The target is a conjugal transfer protein from Gammaproteobacteria.

Target sequence: MKRKLALIAVTAILSIQPAHAKDACKTVLCMAGMVQGAGVVSGCSGAVGDYFSIIKFKNGKFSPSRTASARGSFLNSCPSHSGWASTINSQYGRMRSFGF

Starting antibody Fv, numbered sequentially along each chain: VH: EVKLEESGGGLVQPGRSMKLSCVASGFTFDKTTMNWVRQSPEKGLEWIAQIYEVFGKTETYYSDSVKGRFTISRDDSKSSVYLQMKNLRSEDMGIYYCTWSTSSSVNWGQGTSVTVSS VL: DVVMTQTPLSLPVSLGDQASISCRSSQSPGYDFDPLFLHWYLQKPGQSPKLLIHRVSNRASGVPDRFSGSGSGTDFTLKISRVEAEDLGVYFCSQAVGGKRTFGGGTKLELK

Backbone model:
């Protein structure tokens, strides 16, 4: 009974929303606002978090270059906004996390 | 060198309208955020409105104190930002600055004074 | 909305003193992914504000190294290692969250 209700609720949530791949186009839009000095505007906290949650390591240590490469690949997956990927990444791509 | 020059301030009666202008030079206008900030003795510095563009769409944000009464706009061909103020109140008095921002810099104009006198 | 609280409101000093100014946010900039936009300004009498520190700890161009910014979470500090006459005026912090900006109430740095 509880297990079936939990499965129905989880299935309904997943059925209502596609498997949440990070939204590259929304992330480009939100990160472009950050590049321009607008800050994290309303509705952008998740997309900005998605960008900075991409973190790569080499030999157990944070890798700025691998991180920037992965973030660039993510942003470039937005076909209509690929021109912004390099501008955003030049400023933020090598940063370990937001809180600096 | 970035330069910002505000104009259009002056004396206005309550309930009337006024339009402020800010002309910018010394930077690439199209990849920046512009803001209006006012300063009064009682409230200090108070942010009013923000404008920037992404993907050819204009993004605007307003403080709650002016939302519905003030409109920020820009004209990239003239390197200008504007603040249309409607239904002015005594609490709108102050020095109005425009600012130009990136993620790492903020430049202020010299300000234009708005006096609301009944 | 975020409220920025500055202390002290007035800070009397002698030239050469160290000065410390506090800015506290009612909401964590890091929590909202916004510490990148915590800035400090100096306003001298009859002038517009000038940027001193951007994004918590980065000195703006031309700002002497006697100015330093630090902090995290909700608590931020501006320090002046040796106050000079040109440093007198009103200091403001600011933060941007949700597309809106908020300024602190100001701290007046003045001679004793």
């Amino acid at each position: 009974m509880k297990r079936k209700l939990a499965l129905i609720a989880v299935t309904a949530i997943l059925s209502i929303q596609p498997a949440h791949a990070k939204d590259a186009c929304k992330t480009v839009l939100c990160m472009a606002g950050m590049v321009q000095g607008a800050g994290v505007v309303s509705g952008c906290s998740g997309a900005v978090g998605d960008y900075f949650s991409i973190i790569k390591f080499k030999n157990g240590k944070f890798s700025p270059s691998r991180t920037a490469s992965a973030r660039g690949s993510f942003l470039n997956s937005c076909p209509s906004h690929s021109g912004w990927a390099s501008t955003i990444n030049s400023q933020y791509g090598r940063m370990r996390s937001f809180g600096f | 060198e970035v330069k910002l020059e505000e104009s259009g301030g002056g004396l206005v009666q309550p309930g009337r309208s006024m339009k402020l202008s800010c002309v910018a030079s010394g930077f690439t206008f199209d990849k920046t955020t512009m803001n209006w900030v006012r300063q009064s003795p009682e409230k200090g510095l108070e942010w009013i409105a923000q404008i920037y563009e992404v993907f050819g769409k204009t993004e605007t944000y307003y403080s709650d104190s002016v939302k519905g009464r003030f409109t920020i706009s820009r004209d990239d061909s003239k390197s200008s930002v504007y603040l249309q103020m409607k239904n002015l109140r005594s609490e709108d008095m102050g020095i109005y600055y425009c600012t130009w921002s990136t993620s790492s810099s903020v430049n202020w104009g010299q300000g234009t004074s708005v006096t609301v006198s009944s | 909305d975020v409220v920025m609280t500055q202390t002290p409101l007035s800070l009397p000093v002698s030239l050469g003193d160290q000065a410390s100014i506090s800015c506290r946010s009612s909401q964590s900039p890091g929590y909202d992914f916004d510490p990148l936009f915590l800035h400090w300004y100096l306003q001298k009498p009859g002038q517009s504000p000038k940027l001193l520190i951007h994004r918590v700890s980065n000195r703006a161009s031309g700002v002497p190294d006697r100015f330093s910014g630090s902090g995290s979470g909700t608590d931020f500090t501006l320090k002046i290692s040796r106050v000079e006459a040109e440093d007198l005026g009103v200091y403001f912090c600011s933060q941007a969250v949700g597309g809106k900006r908020t300024f602190g109430g100001g701290t007046k740095l003045e001679l004793k």

All structures and effects reported here come from computational prediction, and none has been measured.

The first mutant combines VH Q50->M with VL G99->L. VH Q50, in CDR-H2, rests against target A38, while VL G99, in CDR-L3, only grazes target V40, V41 and S42. The pair is predicted to impair binding severely, and the starting design remains the incumbent. The mutant cannot be placed reliably on the target. Leucine may crowd the target loop, but its effect cannot be separated from that of the methionine.

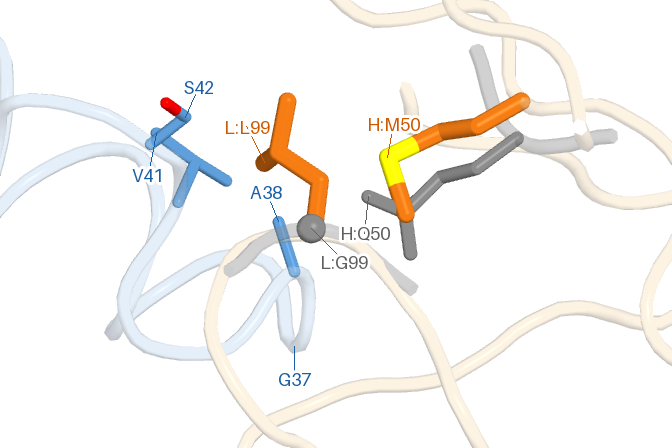
VL G99->L and VH Q50->M are laid onto the earlier pose near target G37, A38, V41 and S42, with old side chains gray, new ones orange and target residues blue. Here and below, any dashes link polar atoms that lie close in one sampled model; a bond that most other predictions lack is treated as absent in the text.

The next mutant carries VL F37->S and VL R101->T. VL F37, in CDR-L1, covers target M34, G37 and G39, and VL R101, in CDR-L3, hydrogen bonds to the backbone of target G37. Against the incumbent, the pair likely loses on binding, and it is dropped. No dependable structure of the complex emerges. Serine lacks the flat ring that suits a glycine-rich surface, and threonine lacks the reach of arginine, so either could be responsible.

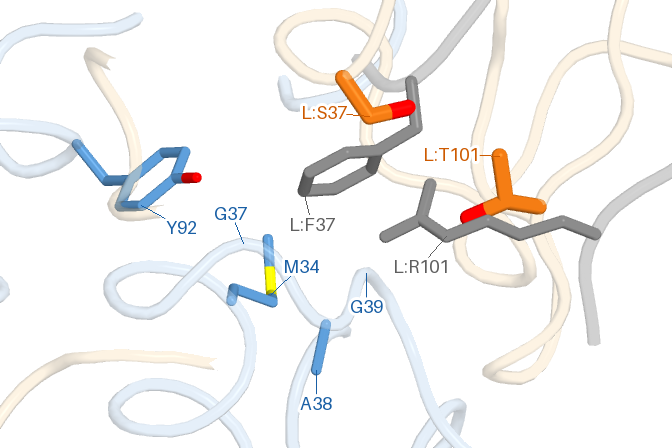
VL F37->S and VL R101->T are shown with target M34, G37, A38, G39 and Y92.

VH F55->Y is tested with VL P35->L. VH F55, in CDR-H2, lies against target V28, L29, H81 and W84, whereas VL P35, in CDR-L1, just brushes target F100. With both substitutions, binding would probably improve, and this mutant becomes the incumbent.

VH Y55 keeps the ring's contacts and adds a hydrogen bond to the backbone of target C25. VL L35 now packs against target F100, and VL L36 gains target F98, although VH Y52 loses target V41. Both the added hydroxyl and the better coverage of the target's C-terminal phenylalanines plausibly help, but neither substitution is tested alone.

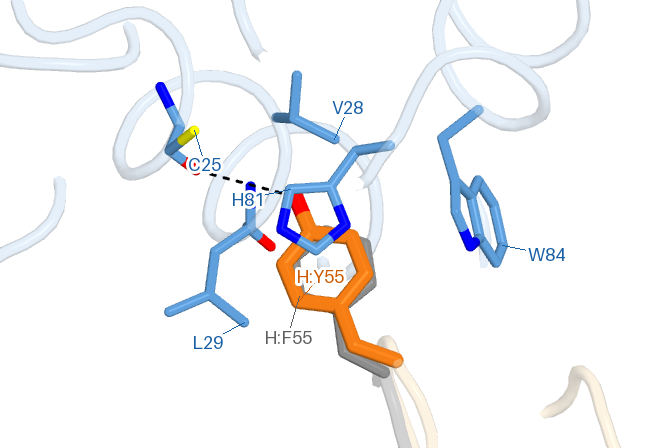
VH F55->Y is shown with target C25, V28, L29, H81 and W84.

Another mutant pairs VH S103->I with VL D32->N. In the incumbent, VH S103 of CDR-H3 touches target V35, shares a backbone hydrogen bond with it and also hydrogen bonds to target Q91. VL D32, in CDR-L1, sits against target F98. Should these substitutions be made, recognition of the target is expected to deteriorate sharply, so neither is kept. The binding mode is left uncertain. Isoleucine puts a branched hydrocarbon in place of a small hydrogen-bonding group, a plausible cause, though the lost charge at VL 32 may also matter.

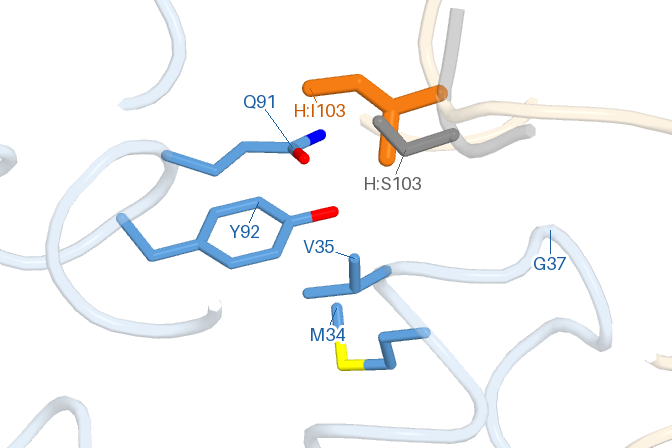
VH S103->I is laid onto the earlier pose beside target M34, V35, G37, Q91 and Y92.

VL G99->F is tested alone. In the incumbent, this glycine makes a backbone-to-backbone hydrogen bond with target V40. Swapping in phenylalanine is predicted to leave a much weaker binder, and the glycine stays. The mutant has no well-defined position on the target. The close approach of the backbones may leave no room for a side chain, or the loop may need a conformation that glycine adopts most easily.

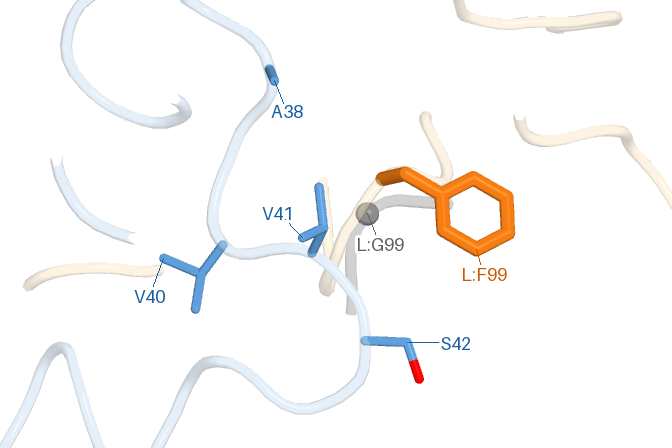
VL G99->F is laid onto the earlier pose near target A38, V40, V41 and S42.

VH K31->W replaces a CDR-H1 lysine that makes only marginal contact with target Q36. The substitution impairs predicted binding and is not retained. The backbone of VH W31 hydrogen bonds to target Q36, and VH Y55 gains a hydrogen bond to the backbone of target H81. These added contacts do not explain the loss.

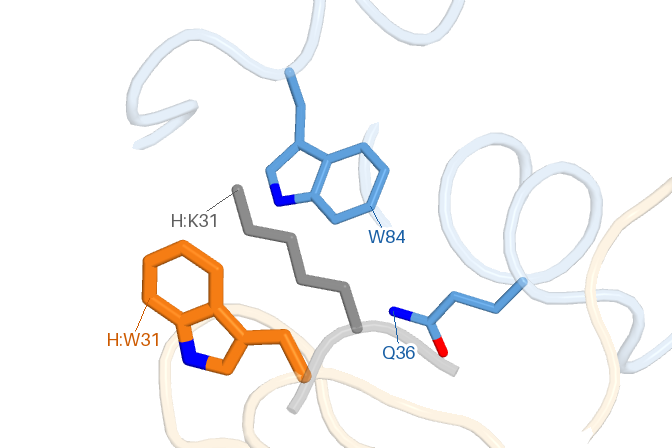
VH K31->W is shown with target Q36 and W84.

The following mutant makes two conservative substitutions, VH T33->S and VL D32->E. VH T33, in CDR-H1, hydrogen bonds to the backbone of target Q36 and touches target Q36 and A38, while VL D32 contacts target F98. The pair likely beats the incumbent on binding, and it takes over as the new incumbent.

VH S33 preserves the threonine's interactions and adds a backbone-to-backbone hydrogen bond with target Q36. VL E32 reaches target F100 as well as F98. Removing a methyl group may let CDR-H1 settle closer, and the longer glutamate offers more surface to the aromatic rings. The gain belongs to the pair, since neither is isolated.

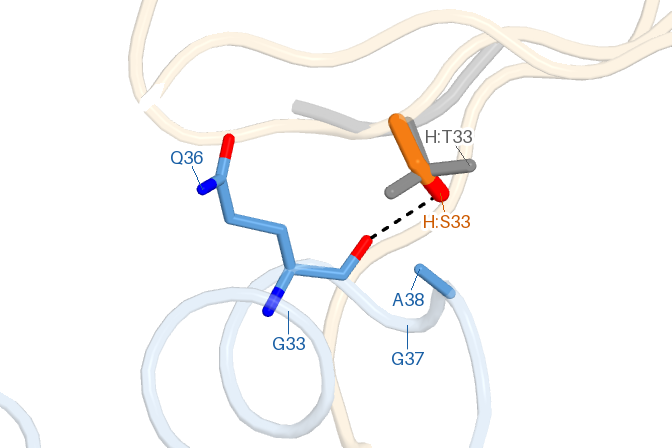
VH T33->S is shown with target G33, Q36, G37 and A38.

VL G99->R alters the glycine whose backbone bonds to target V40. If it were made, binding would probably be badly compromised, so it is rejected. VL R99 leans on target V41, and the bond to V40 is gone. A long, flexible, charged side chain thus fares poorly where an aromatic one also did, which suggests a steric or conformational constraint.

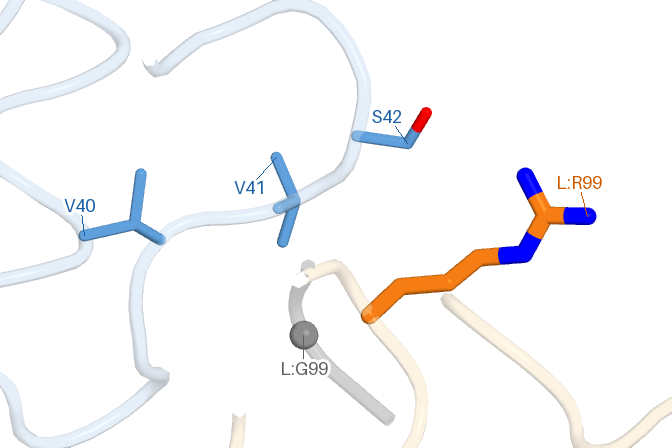
VL G99->R is shown with target V40, V41 and S42.

VL G99->R is next combined with VH T58->D. The glycine supplies the backbone bond to target V40, while VH T58, in CDR-H2, has no stable contact with the target. Recognition is expected to deteriorate greatly, and the incumbent stands.

VH D58 makes no lasting contact either, and VL R99 touches target S42 instead of bonding to V40. VH E59 gains target L29, but VL E32, F33 and L36 lose target F98, F52 and F100, respectively. The arginine, damaging by itself, is the probable cause and may displace neighboring CDR-L1.

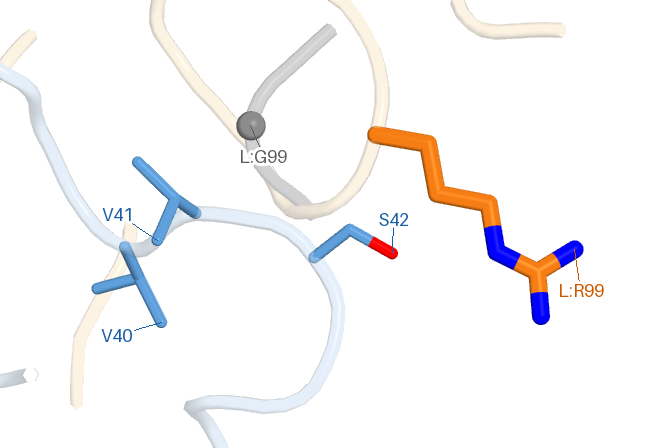
VL G99->R is shown in this double mutant with target V40, V41 and S42.

A further mutant joins VL G30->K to VL G99->R. VL G30, in CDR-L1, does not consistently touch the target, whereas VL G99 bonds to target V40. Swapping in both is predicted to give a far weaker binder, and both are discarded. The arrangement of the complex is unresolved. The arginine could account for the loss, so little can be concluded about the lysine.

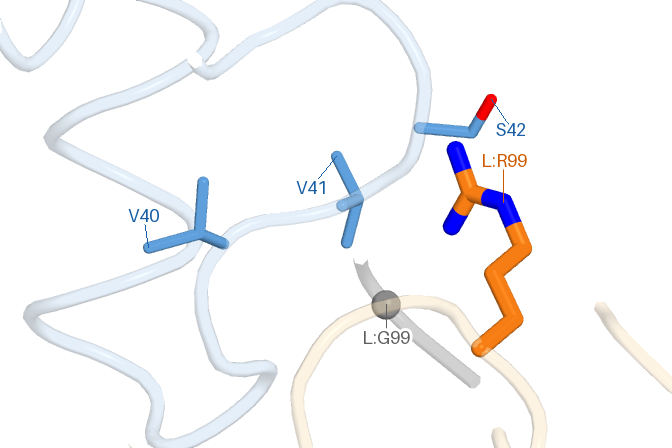
VL G99->R, from the mutant also carrying VL G30->K, is shown with target V40, V41 and S42.

VL G99->P places a compact, rigid residue at the position bonded to target V40. It greatly impairs computed binding and is not adopted. VL P99 contacts target V41 without the bond to V40, and VH T32 loses its backbone hydrogen bond to target Q36. Proline adds bulk, restricts the backbone and has no amide hydrogen to donate, so the result again fits a need for the size or flexibility of glycine.

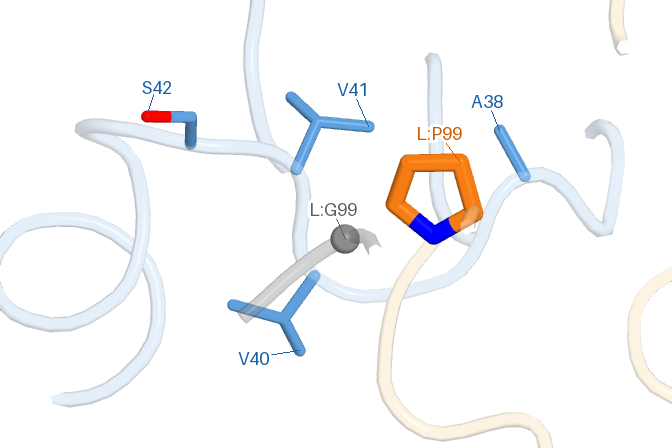
VL G99->P is shown with target A38, V40, V41 and S42.

VH K31->Y is tested with VL G99->I. In the current incumbent, VH K31 lies against target W84 and VL G99 bonds to target V40. The pair likely loses on binding by a wide margin, leaving the incumbent unchanged. No trustworthy pose is obtained. Given the other substitutions at VL 99, isoleucine is the stronger suspect, although the earlier tryptophan result suggests that an aromatic at VH 31 could contribute.

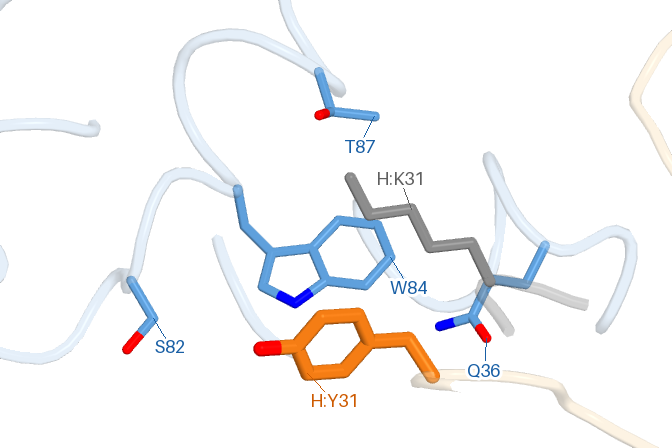
VH K31->Y is laid onto the earlier pose near target Q36, S82, W84 and T87.

VH T32->H and VH S33->V change adjacent CDR-H1 residues. VH T32 bonds to target Q36 through its backbone. VH S33 bonds to the backbone of that glutamine through both its main chain and its hydroxyl, and packs against target Q36 and A38. With this pair, binding would probably be compromised, and it is set aside.

VH H32 scarcely reaches target Q36. VH V33 touches target Q36, G37 and A38 but forms no hydrogen bond, and VH K31 loses target W84. Nonpolar contact appears to be a poor exchange for the hydrogen bonds around target Q36, though the substitutions' separate shares are unknown.

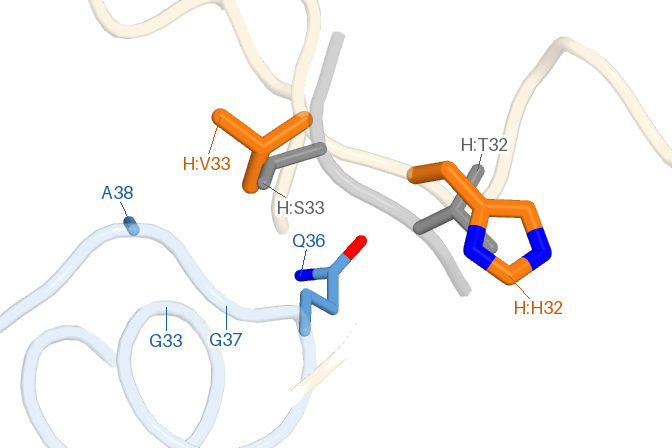
VH S33->V and VH T32->H are shown with target G33, Q36, G37 and A38.

VH S101->W accompanies VL F37->L. VH S101, in CDR-H3, lightly touches target Q36 and G37, and VL F37 spans target M34, G37 and G39. Should both be made, recognition is expected to deteriorate, so the incumbent is retained.

VH W101 engages the target no more than the serine did, and VL L37 keeps only target G39. VL E32 gains a hydrogen bond to the backbone of target F98, but VH S33 loses its side-chain bond to target Q36, and VH S103 loses its hold on target V35. Leucine may cover this patch less well than a ring, or tryptophan may push the VH loops out of place.

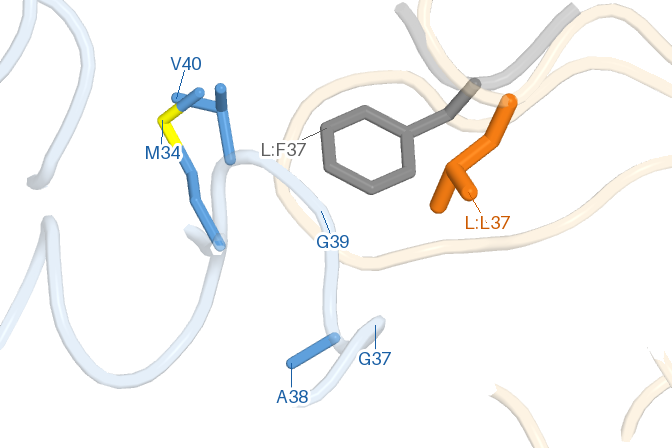
VL F37->L is shown with target M34, G37, A38, G39 and V40.

VH S103->P is paired with VL F33->V. VH S103 hydrogen bonds to target V35 and Q91, while VL F33, in CDR-L1, nestles among target V40, S45, V48, G49, F52 and F98. Swapping in the pair is predicted to leave a much weaker binder, and it is not carried forward.

VH P103 touches target V35 and Q91 without bonding to either. VL V33 keeps target V48, F52 and F98 and gains M34, but gives up V40, S45 and G49. VH S33 loses its hydrogen bonds to target Q36, while VH Y55 and E59 pick up target C78 and L29, respectively. Lost hydrogen bonds and an underfilled hydrophobic pocket are both plausible causes.

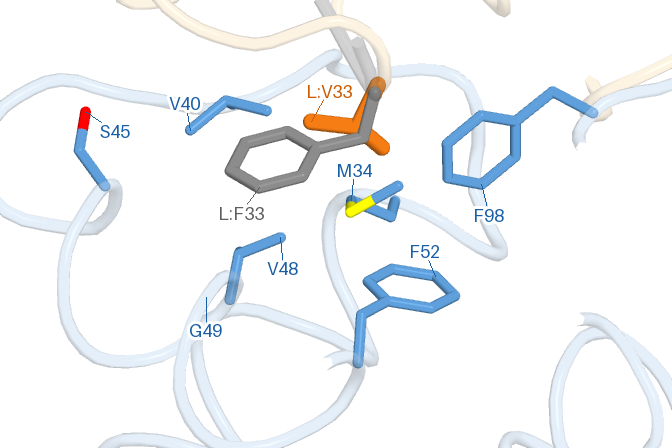
VL F33->V is shown with target M34, V40, S45, V48, G49, F52 and F98.

VL N58->W replaces a CDR-L2 asparagine that has no persistent contact with the target. The substitution improves predicted binding, and the mutant becomes the incumbent. VL W58 hydrogen bonds to the backbone of target G99, and VL R55 gains a hydrogen bond to the backbone of target F98. The indole probably spans a gap that asparagine could not, letting CDR-L2 help secure the target's C-terminal segment.

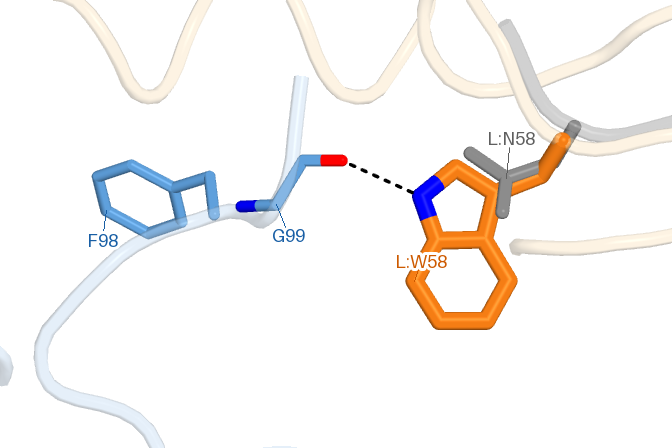
VL N58->W is shown with target F98 and G99.

This mutant is the best design overall. It carries VH T33->S and F55->Y with VL D32->E, P35->L and N58->W. Its interface is modelled with confidence, and its predicted binding is far better than that of the starting design.

Final sequence: VH: EVKLEESGGGLVQPGRSMKLSCVASGFTFDKTSMNWVRQSPEKGLEWIAQIYEVYGKTETYYSDSVKGRFTISRDDSKSSVYLQMKNLRSEDMGIYYCTWSTSSSVNWGQGTSVTVSS VL: DVVMTQTPLSLPVSLGDQASISCRSSQSPGYEFDLLFLHWYLQKPGQSPKLLIHRVSWRASGVPDRFSGSGSGTDFTLKISRVEAEDLGVYFCSQAVGGKRTFGGGTKLELK

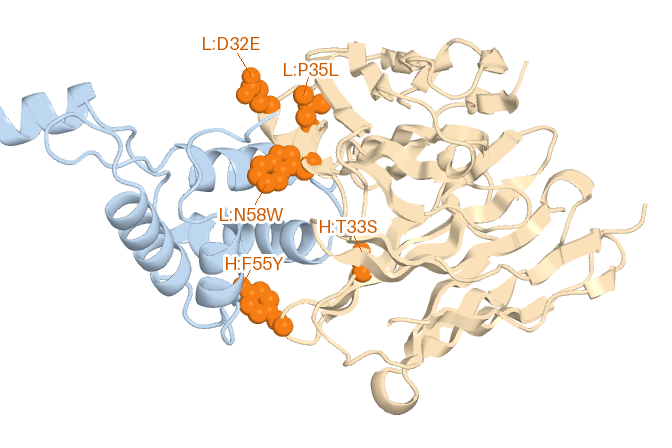
The whole final complex is shown with the target pale blue, the binder pale orange and side chains that differ from the start as orange spheres.

Against this target, the predictions favor small residues that allow close backbone contact along target V35 to S42. The clearest preference is for glycine at VL 99, next to VL G98, whose backbone bonds to target V40 and S42 in the final model. Serine suits VH 33, facing target Q36, and VH 103, facing target V35 and Q91, while the backbones of VH T32 and E53 also hold target Q36.

Around this center, the predictions favor aromatic and other hydrophobic side chains. These include phenylalanine at VL 33 in the pocket around target V48 and F52, phenylalanine at VL 37 over target M34, G37 and G39, and tyrosine at VH 55 against target V28, H81 and W84. Target F98 to F100 is best met by glutamate at VL 32, leucines at VL 35 and 36, and hydrogen bond donors with reach, VL R55 and W58.

The predictions argue against larger residues or proline at VL 99 and tryptophan at VH 31. Less firmly, because the evidence comes from double mutants, they also argue against removing the hydroxyls at VH 33 and 103 or the rings at VL 33 and 37.